# A Nanobody at the Helical Face of Ribonuclease VapC

A proline near the end of a helix marked this site on ribonuclease VapC from Deinococcus. On one side of it lay a helical surface of leucines and polar residues, and on the other a short strand. The binder was a nanobody (VHH) of 119 residues.

Target sequence: MIRLLLDTDTISLAVRGEGAVRRHLAATPLTELAVSSVTLMELEFGLSLKPARRAAVEAALSLWLPQVTVLDYGPQDALITAHIRVALRQQGQPTQPYDLLNAGMALARGLMLVTHNTREYERVDGLRLADWMGDTI

Starting nanobody: EVQLVESGGGLVQPGGSLRLSCAASGFTFREYNMSWVRQAPGKGLEWVSYISAFLSLINYADSVKGRFTISRDNSKNTLYLQMNSLRAEDTASYYCARSKNGIRYFDVWGQGTLVTVSS

Backbone model:
């Protein structure tokens, strides 16, 4: 059963071996993990900007990422994302729109969002967060 | 009807090369991860290589690394396996298979093409 949605920064940290991220990845069944099609777009964008890194990053990702579920960003994800965006704007706290796409998906689908940027998301009502850089929550 | 059809097998000398093809039809090829799997006579299935639908993630079994190259041409709905420096232990029927999520979920297989490496 899918439980956790990984964002782009978490995947990048896993590739670099930073913090506790690799230990969390090793301790978590790959069947519980998902990435969104939005995260795939961000990964490809980052690799296209720094092509000298592509071979090494793709080699590292090839060890585990193909076994992780890819979730397509769909209409219900979009509706929840819009609601989050309105709420944050009305609080005077607009956030970069791409960051909200994964938050919307996580909330719409009842997934825990795994991110190092917890400050960006802690004001989103009902969104569960984990930060794999530390050994705890 | 979803189909995968392998071709390019045959008899080759040790050290030789072959290129296998897998023609896909009846589905949106570019959306699926693809693998090559082989079965030596009297043996079980051995995964050989994998290429993802997205990000071009590629992996190989240790037994073929450096000798085999997987590729795909989404415009021709075709998967390839370039096999160089062939050895007797590479003798097998080679199958292509598709999956949506990793190499664990092969739902369609081809009928296979025989590769024989012998003097």
């Amino acid at each position: 059963m899918i439980r956790l949605l990984l964002d782009t920064d978490t995947i990048s940290l896993a590739v670099r071996g930073e913090g506790a991220v690799r230990r969390h990845l090793a301790a978590t069944p790959l069947t519980e993990l998902a990435v969104s099609s939005v995260t795939l777009m961000e990964l490809e964008f980052g690799l296209s900007l720094k092509p000298a890194r592509r071979a090494a990053v793709e080699a590292a990702l090839s060890l585990w990422l193909p076994q992780v579920t890819v979730l397509d960003y769909g209409p219900q994800d979009a509706l929840i994302t819009a609601h989050i965006r309105v709420a944050l704007r009305q609080q005077g706290q607009p956030t970069q729109p791409y960051d909200l796409l994964n938050a919307g998906m996580a909330l719409a689908r009842g997934l825990m969002l795994v991110t190092h940027n917890t400050r960006e998301y802690e004001r989103v009502d009902g969104l569960r967060l984990a930060d794999w850089m530390g050994d705890t929550i | 009807e979803v189909q995968l059809v392998e071709s390019g097998g045959g008899l080759v000398q040790p050290g030789g090369s072959l290129r296998l093809s897998c023609a896909a039809s009846g589905f949106t090829f570019r959306e699926y991860n693809m693998s090559w799997v082989r079965q030596a006579p009297g043996k079980g299935l051995e995964w050989v290589s994998y290429i993802s639908a997205f990000l071009s993630l590629i992996n190989y079994a240790d037994s073929v690394k450096g000798r085999f190259t997987i590729s795909r041409d989404n415009s021709k709905n075709t998967l390839y396996l370039q096999m160089n420096s062939l050895r007797a232990e590479d003798t097998a029927s080679y199958y292509c298979a598709r999956s949506k999520n990793g190499i664990r979920y092969f739902d369609v297989w081809g009928q296979g093409t025989l590769v024989t490496v012998s003097s």

All structures and binding effects described here came from computation rather than measurement. Residues are numbered sequentially along each chain, not by an antibody scheme.

In the starting model, the binder's CDR2 loop covered the helices. Its Y50 rested on the target's proline, P66, while F54 met target L40 and L55 met target L43 and E44. Binder L57 lay along the helix leading to P66, and the backbone of I58 hydrogen-bonded to target S62. In CDR3, N101 touched target T69, and R104 lay against target T31 and bonded to the backbone of target Q67.

## The helix and the adjoining strand

The first design, L to G at position 57, was examined for binding, and the prediction was a large loss relative to the starting nanobody. The leucine had lain against target E58, L61, S62, L65 and P66. Glycine has no side chain to cover that surface, which probably explains why no reliable binding pose emerged.

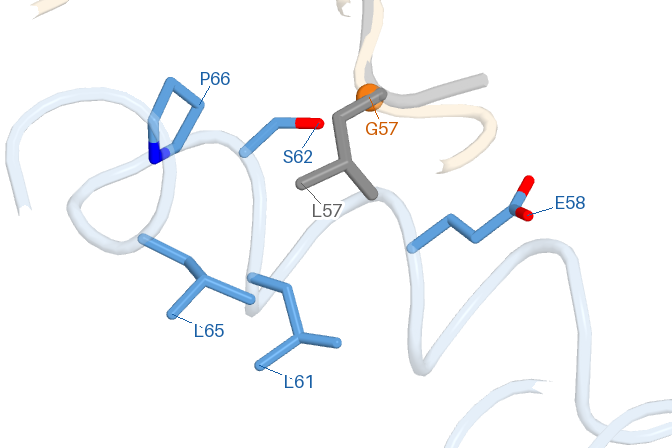
L to G at position 57 on the earlier pose, with the old side chain gray, the new residue orange, and target E58, L61, S62, L65 and P66 blue. Only one of the repeated predictions is pictured each time, with dashes for its possible hydrogen bonds; the text follows the consensus of the predictions, so the two can differ.

Within CDR3, G to S at position 102 together with I to P at position 103 greatly increased predicted affinity. I103 had made no lasting contact, whereas P103 settled against target P66, Q67, V68 and T69. G102 had grazed target P66 and Q67, and S102 had no stable partner. Nearby, binder N101 gained packing and a backbone-to-backbone hydrogen bond with target V70, plus a hydrogen bond to target D72, while binder L55 left target L43.

Proline may have stiffened the loop in a shape suited to the strand, although this design alone could not divide the credit. Both substitutions were carried forward in the new running best.

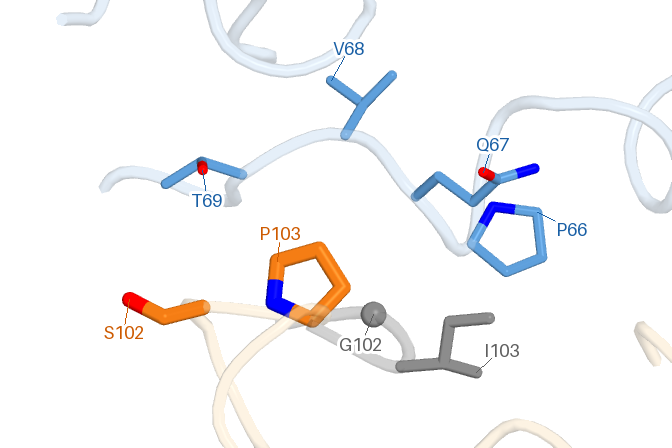
G to S at position 102 and I to P at position 103, with the old binder laid onto the new pose beside target P66 to T69.

## CDR2 against the helices

For I to D at position 58, the computed verdict was much weaker binding than the running best. I58 had bonded to target S62 through its backbone, which aspartate could also do in principle, yet the design could not be placed with confidence. The isoleucine side chain may have helped to hold that backbone in position.

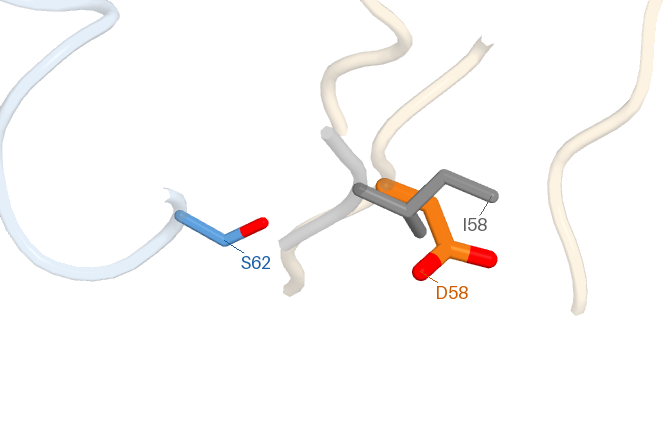
I to D at position 58 on the earlier pose, beside target S62.

F to L at position 54 was likely a major setback for modelled binding. In the running best, F54 only brushed target L40, but with leucine there was no dependable pose. So light a contact did not explain so large an effect.

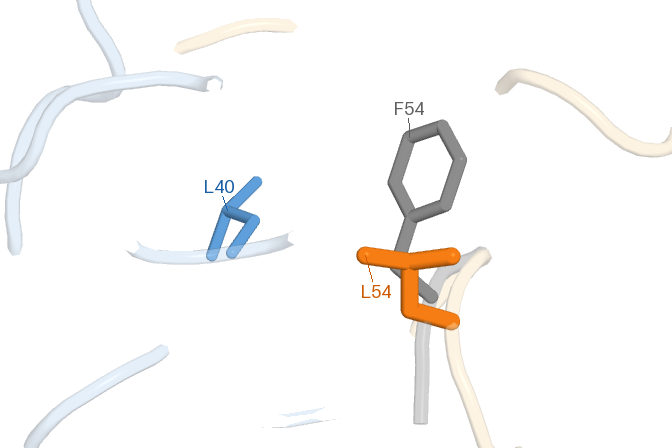
F to L at position 54 on the earlier pose, beside target L40.

When L to K at position 57 was examined, the predicted result was a large loss, with no settled pose. Lysine would bring a charge to where leucine had met target L61, L65 and P66. Any attraction to target E58 apparently did not compensate.

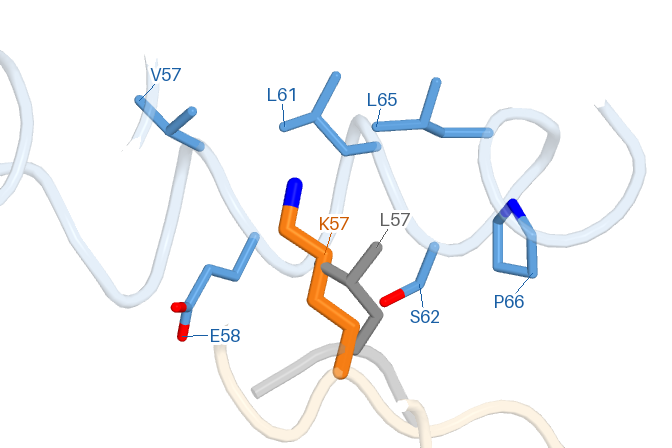
L to K at position 57 on the earlier pose, with target V57, E58, L61, S62, L65 and P66.

## The two loops around the target's proline

In CDR3, P to G at position 103 decreased predicted affinity. Glycine made a backbone-to-backbone hydrogen bond with target P66 but gave up the ring's packing from P66 to T69. Binder N101 also lost its packing on target V70 and its bond to D72, although L55 regained target L43. A more flexible loop may have held the strand less well, and proline was retained.

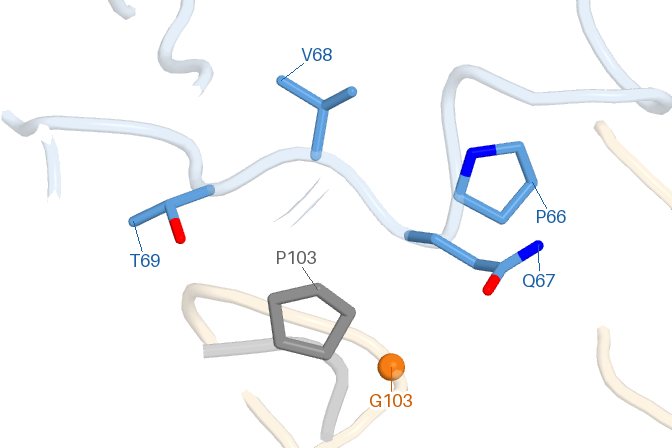
P to G at position 103, beside target P66, Q67, V68 and T69.

For I to T at position 58 combined with S to G at position 102, the prediction was greatly weakened binding. No trustworthy pose remained in which to find the backbone bond from position 58 to target S62. S102 had lacked a steady contact, but either substitution could have altered loop shape, and their effects were not separable.

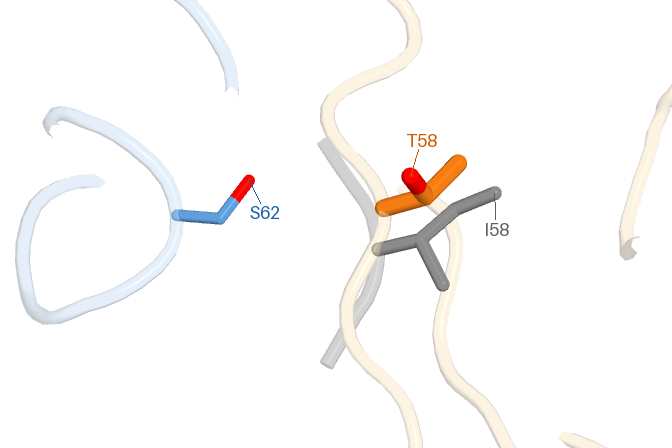
I to T at position 58, beside target S62.

S to Q at position 102 was likely an improvement in computed binding. Neither serine nor glutamine engaged the target consistently, so the contacts offered no explanation. Q102 became part of the running best.

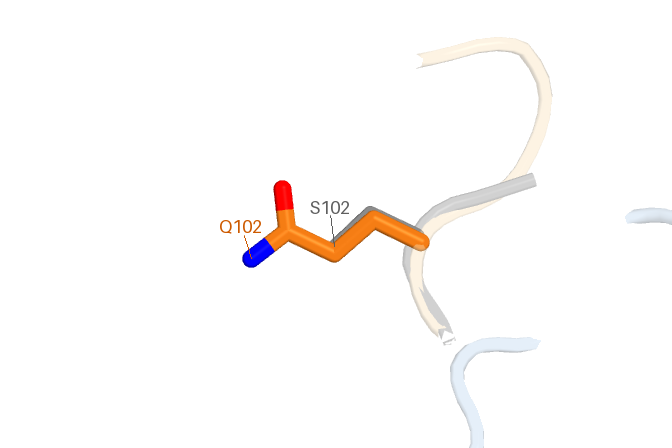
S to Q at position 102, with no target residue near enough to draw.

Binding was next examined for Y to I at position 50, and the prediction was a gain over the running best. Tyrosine had rested on target P66, whereas isoleucine only skimmed P66 and Q67. Binder F54 gained target L43 and L65 while leaving E44. The backbone bond from binder S56 to target E58 was lost, as was the contact of P103 with target T69.

The smaller side chain may have let CDR2 settle differently, giving its phenylalanine more hydrophobic surroundings. I50 was carried forward.

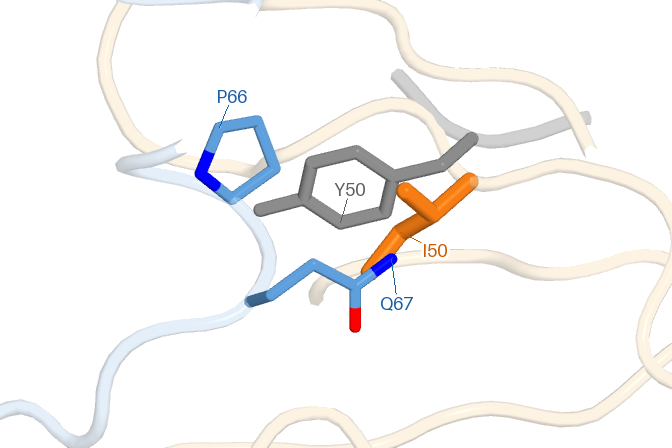
Y to I at position 50, beside target P66 and Q67.

## The helical surface from E58 to P66

Within CDR2, L to V at position 57 sharply decreased predicted affinity and left no convincing pose. Valine is hydrophobic, but it is shorter and branches next to the backbone. It probably could not span the target surface from E58 to P66 as leucine had.

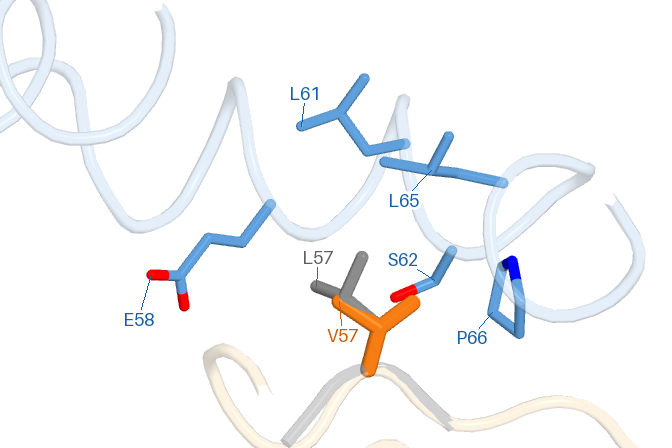
L to V at position 57 on the earlier pose, with target E58, L61, S62, L65 and P66.

For L to P at position 57, binding was computed to be far weaker than in the running best, and the placement became uncertain. Proline lacks leucine's reach toward target L61 and L65, and its ring may also have distorted the backbone beside binder I58.

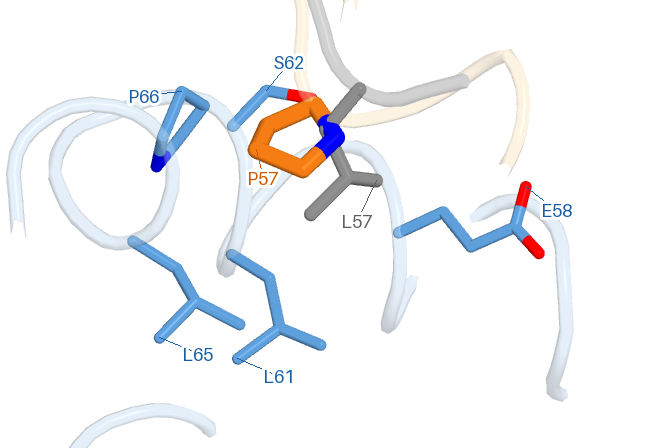
L to P at position 57 on the earlier pose, with target E58, L61, S62, L65 and P66.

L to I at position 57 was likely a severe setback, according to the prediction. Isoleucine still met target L61, S62 and P66, but it lost E58 and L65, and the backbone bond from binder I58 to target S62 disappeared. Because leucine and isoleucine are isomers, this comparison pointed to shape: moving a methyl branch appeared to disturb both the packing and a neighbouring hydrogen bond.

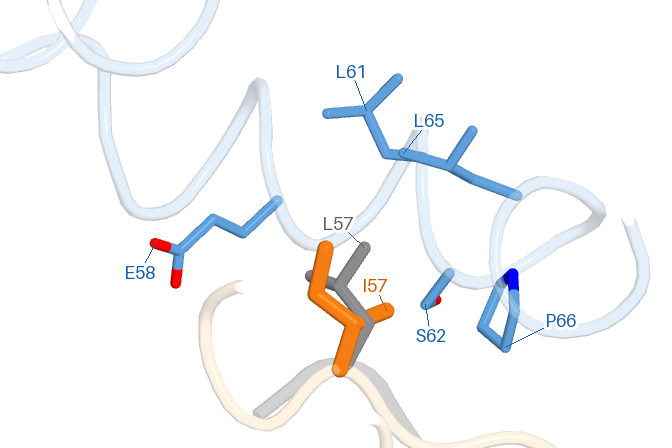
L to I at position 57, with target E58, L61, S62, L65 and P66.

A design pairing L to D at position 55 with L to Q at position 57 gave a large predicted loss. L55 had by then been resting on target E58, beside the patch covered by L57, and the new pair yielded no reliable pose. Aspartate may have been repelled by E58, and glutamine may have suited the nonpolar patch poorly, but neither was tested alone.

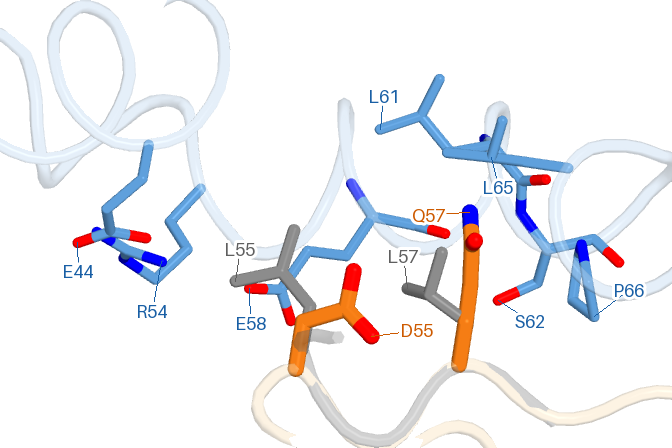
L to D at position 55 and L to Q at position 57 on the earlier pose, with target residues including E44, R54, E58, L61 and L65.

Together, I to T at position 50 and L to N at position 55 greatly decreased modelled affinity. I50 had lightly touched target P66 and Q67, and L55 had leaned on target E58. Their replacements left the complex poorly defined, perhaps through loss of nonpolar surface at either position.

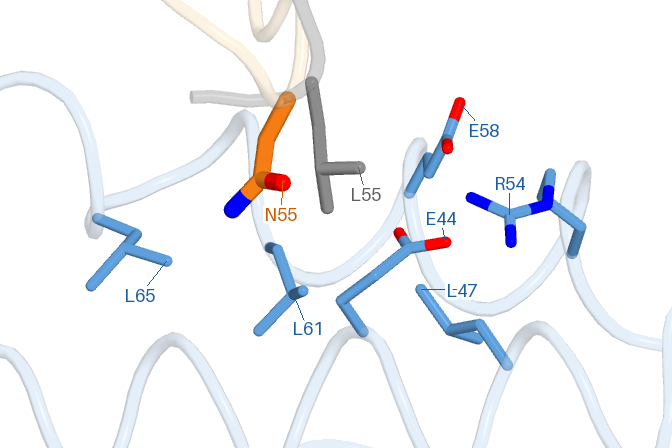
L to N at position 55 on the earlier pose, with target E44, L47, R54, E58, L61 and L65.

## Either side of the helix end

For P to Y at position 103, the computed verdict was much weaker binding. Tyrosine kept contact with target P66 and Q67 but not V68, and binder N101 no longer lay against target V70. The larger ring apparently fitted this corner less closely than proline.

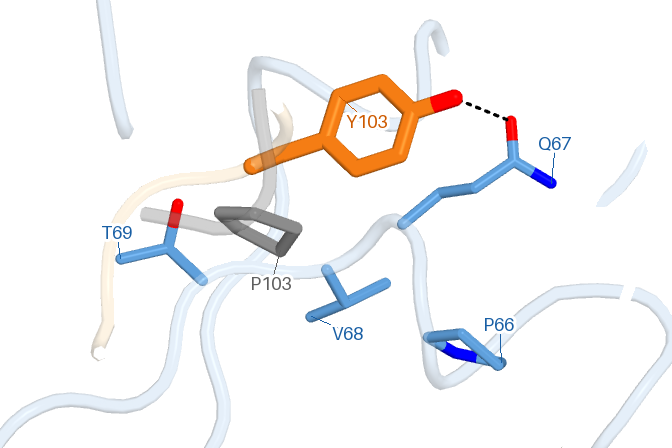
P to Y at position 103, beside target P66, Q67, V68 and T69.

P to V at position 103 was likely a large setback for predicted binding. Valine also met target P66 and Q67 while missing V68, and a new hydrogen bond from binder N59 to the backbone of target L63 did not make up the difference. A small nonpolar side chain seemed insufficient without proline's ring.

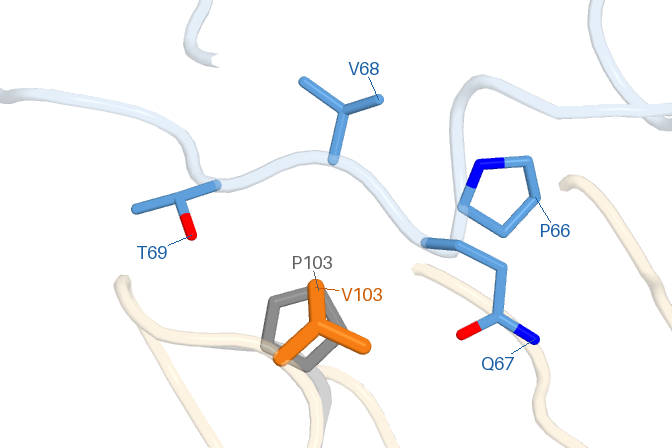
P to V at position 103, beside target P66, Q67, V68 and T69.

When P to S at position 103 was examined, the prediction was a large loss relative to the running best. Serine bonded to the backbone of target P66 and touched Q67, but contact with V68 vanished, along with the bond from binder N101 to target D72. As with glycine, a local hydrogen bond came with a poorer fit at the strand.

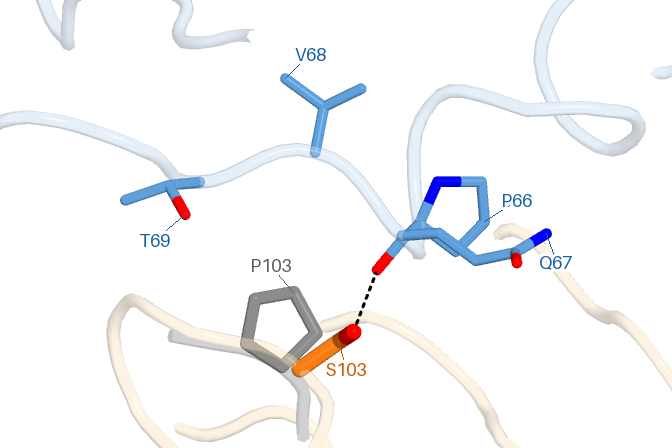
P to S at position 103, beside target P66, Q67, V68 and T69.

In CDR2, L to H at position 57 strongly decreased expected affinity, and no credible pose was found. A flat, polar imidazole was probably a poor match for the surface that leucine had covered around target L61, L65 and P66.

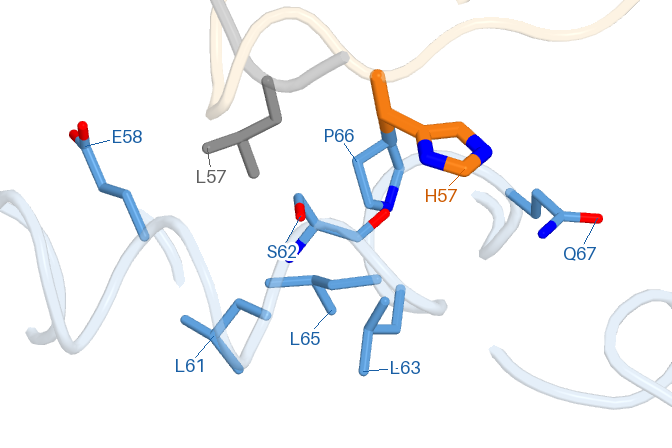
L to H at position 57 on the earlier pose, with target residues including E58, L61, S62, L65 and P66.

## The interface as a whole

The best design overall carried Y to I at position 50, G to Q at position 102 and I to P at position 103. It was predicted to bind far better than the starting nanobody, with a confidently modelled interface.

Final nanobody: EVQLVESGGGLVQPGGSLRLSCAASGFTFREYNMSWVRQAPGKGLEWVSIISAFLSLINYADSVKGRFTISRDNSKNTLYLQMNSLRAEDTASYYCARSKNQPRYFDVWGQGTLVTVSS

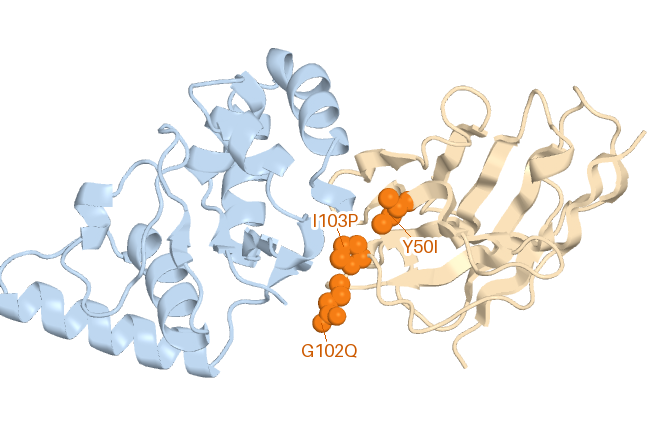
The final complex, with the target pale blue, the binder pale orange and the side chains that differ from the start as orange spheres.

On the target's helices, the predictions favored leucine at binder position 57, spanning target E58, L61, S62, L65 and P66, and phenylalanine at 54 against target L40, L43 and L65. Binder L55 lay on target E58, while N59 and the backbone of I58 hydrogen-bonded to target S62. Toward the strand, they favored proline at 103 against target P66 to V68, with N101 bonded to target V70 and D72. Isoleucine was preferred to tyrosine at 50, and glutamine to serine at 102, though neither made much direct contact.

The predictions argued against every replacement tried for L57 or P103, even similar hydrophobic residues or ones that added a hydrogen bond. They also disfavored leucine at 54, aspartate at 58 and, on the evidence of paired substitutions only, polar residues at 55. What they rewarded was closely fitting nonpolar shapes on both sides of the target's proline, with the neighbouring hydrogen bonds intact.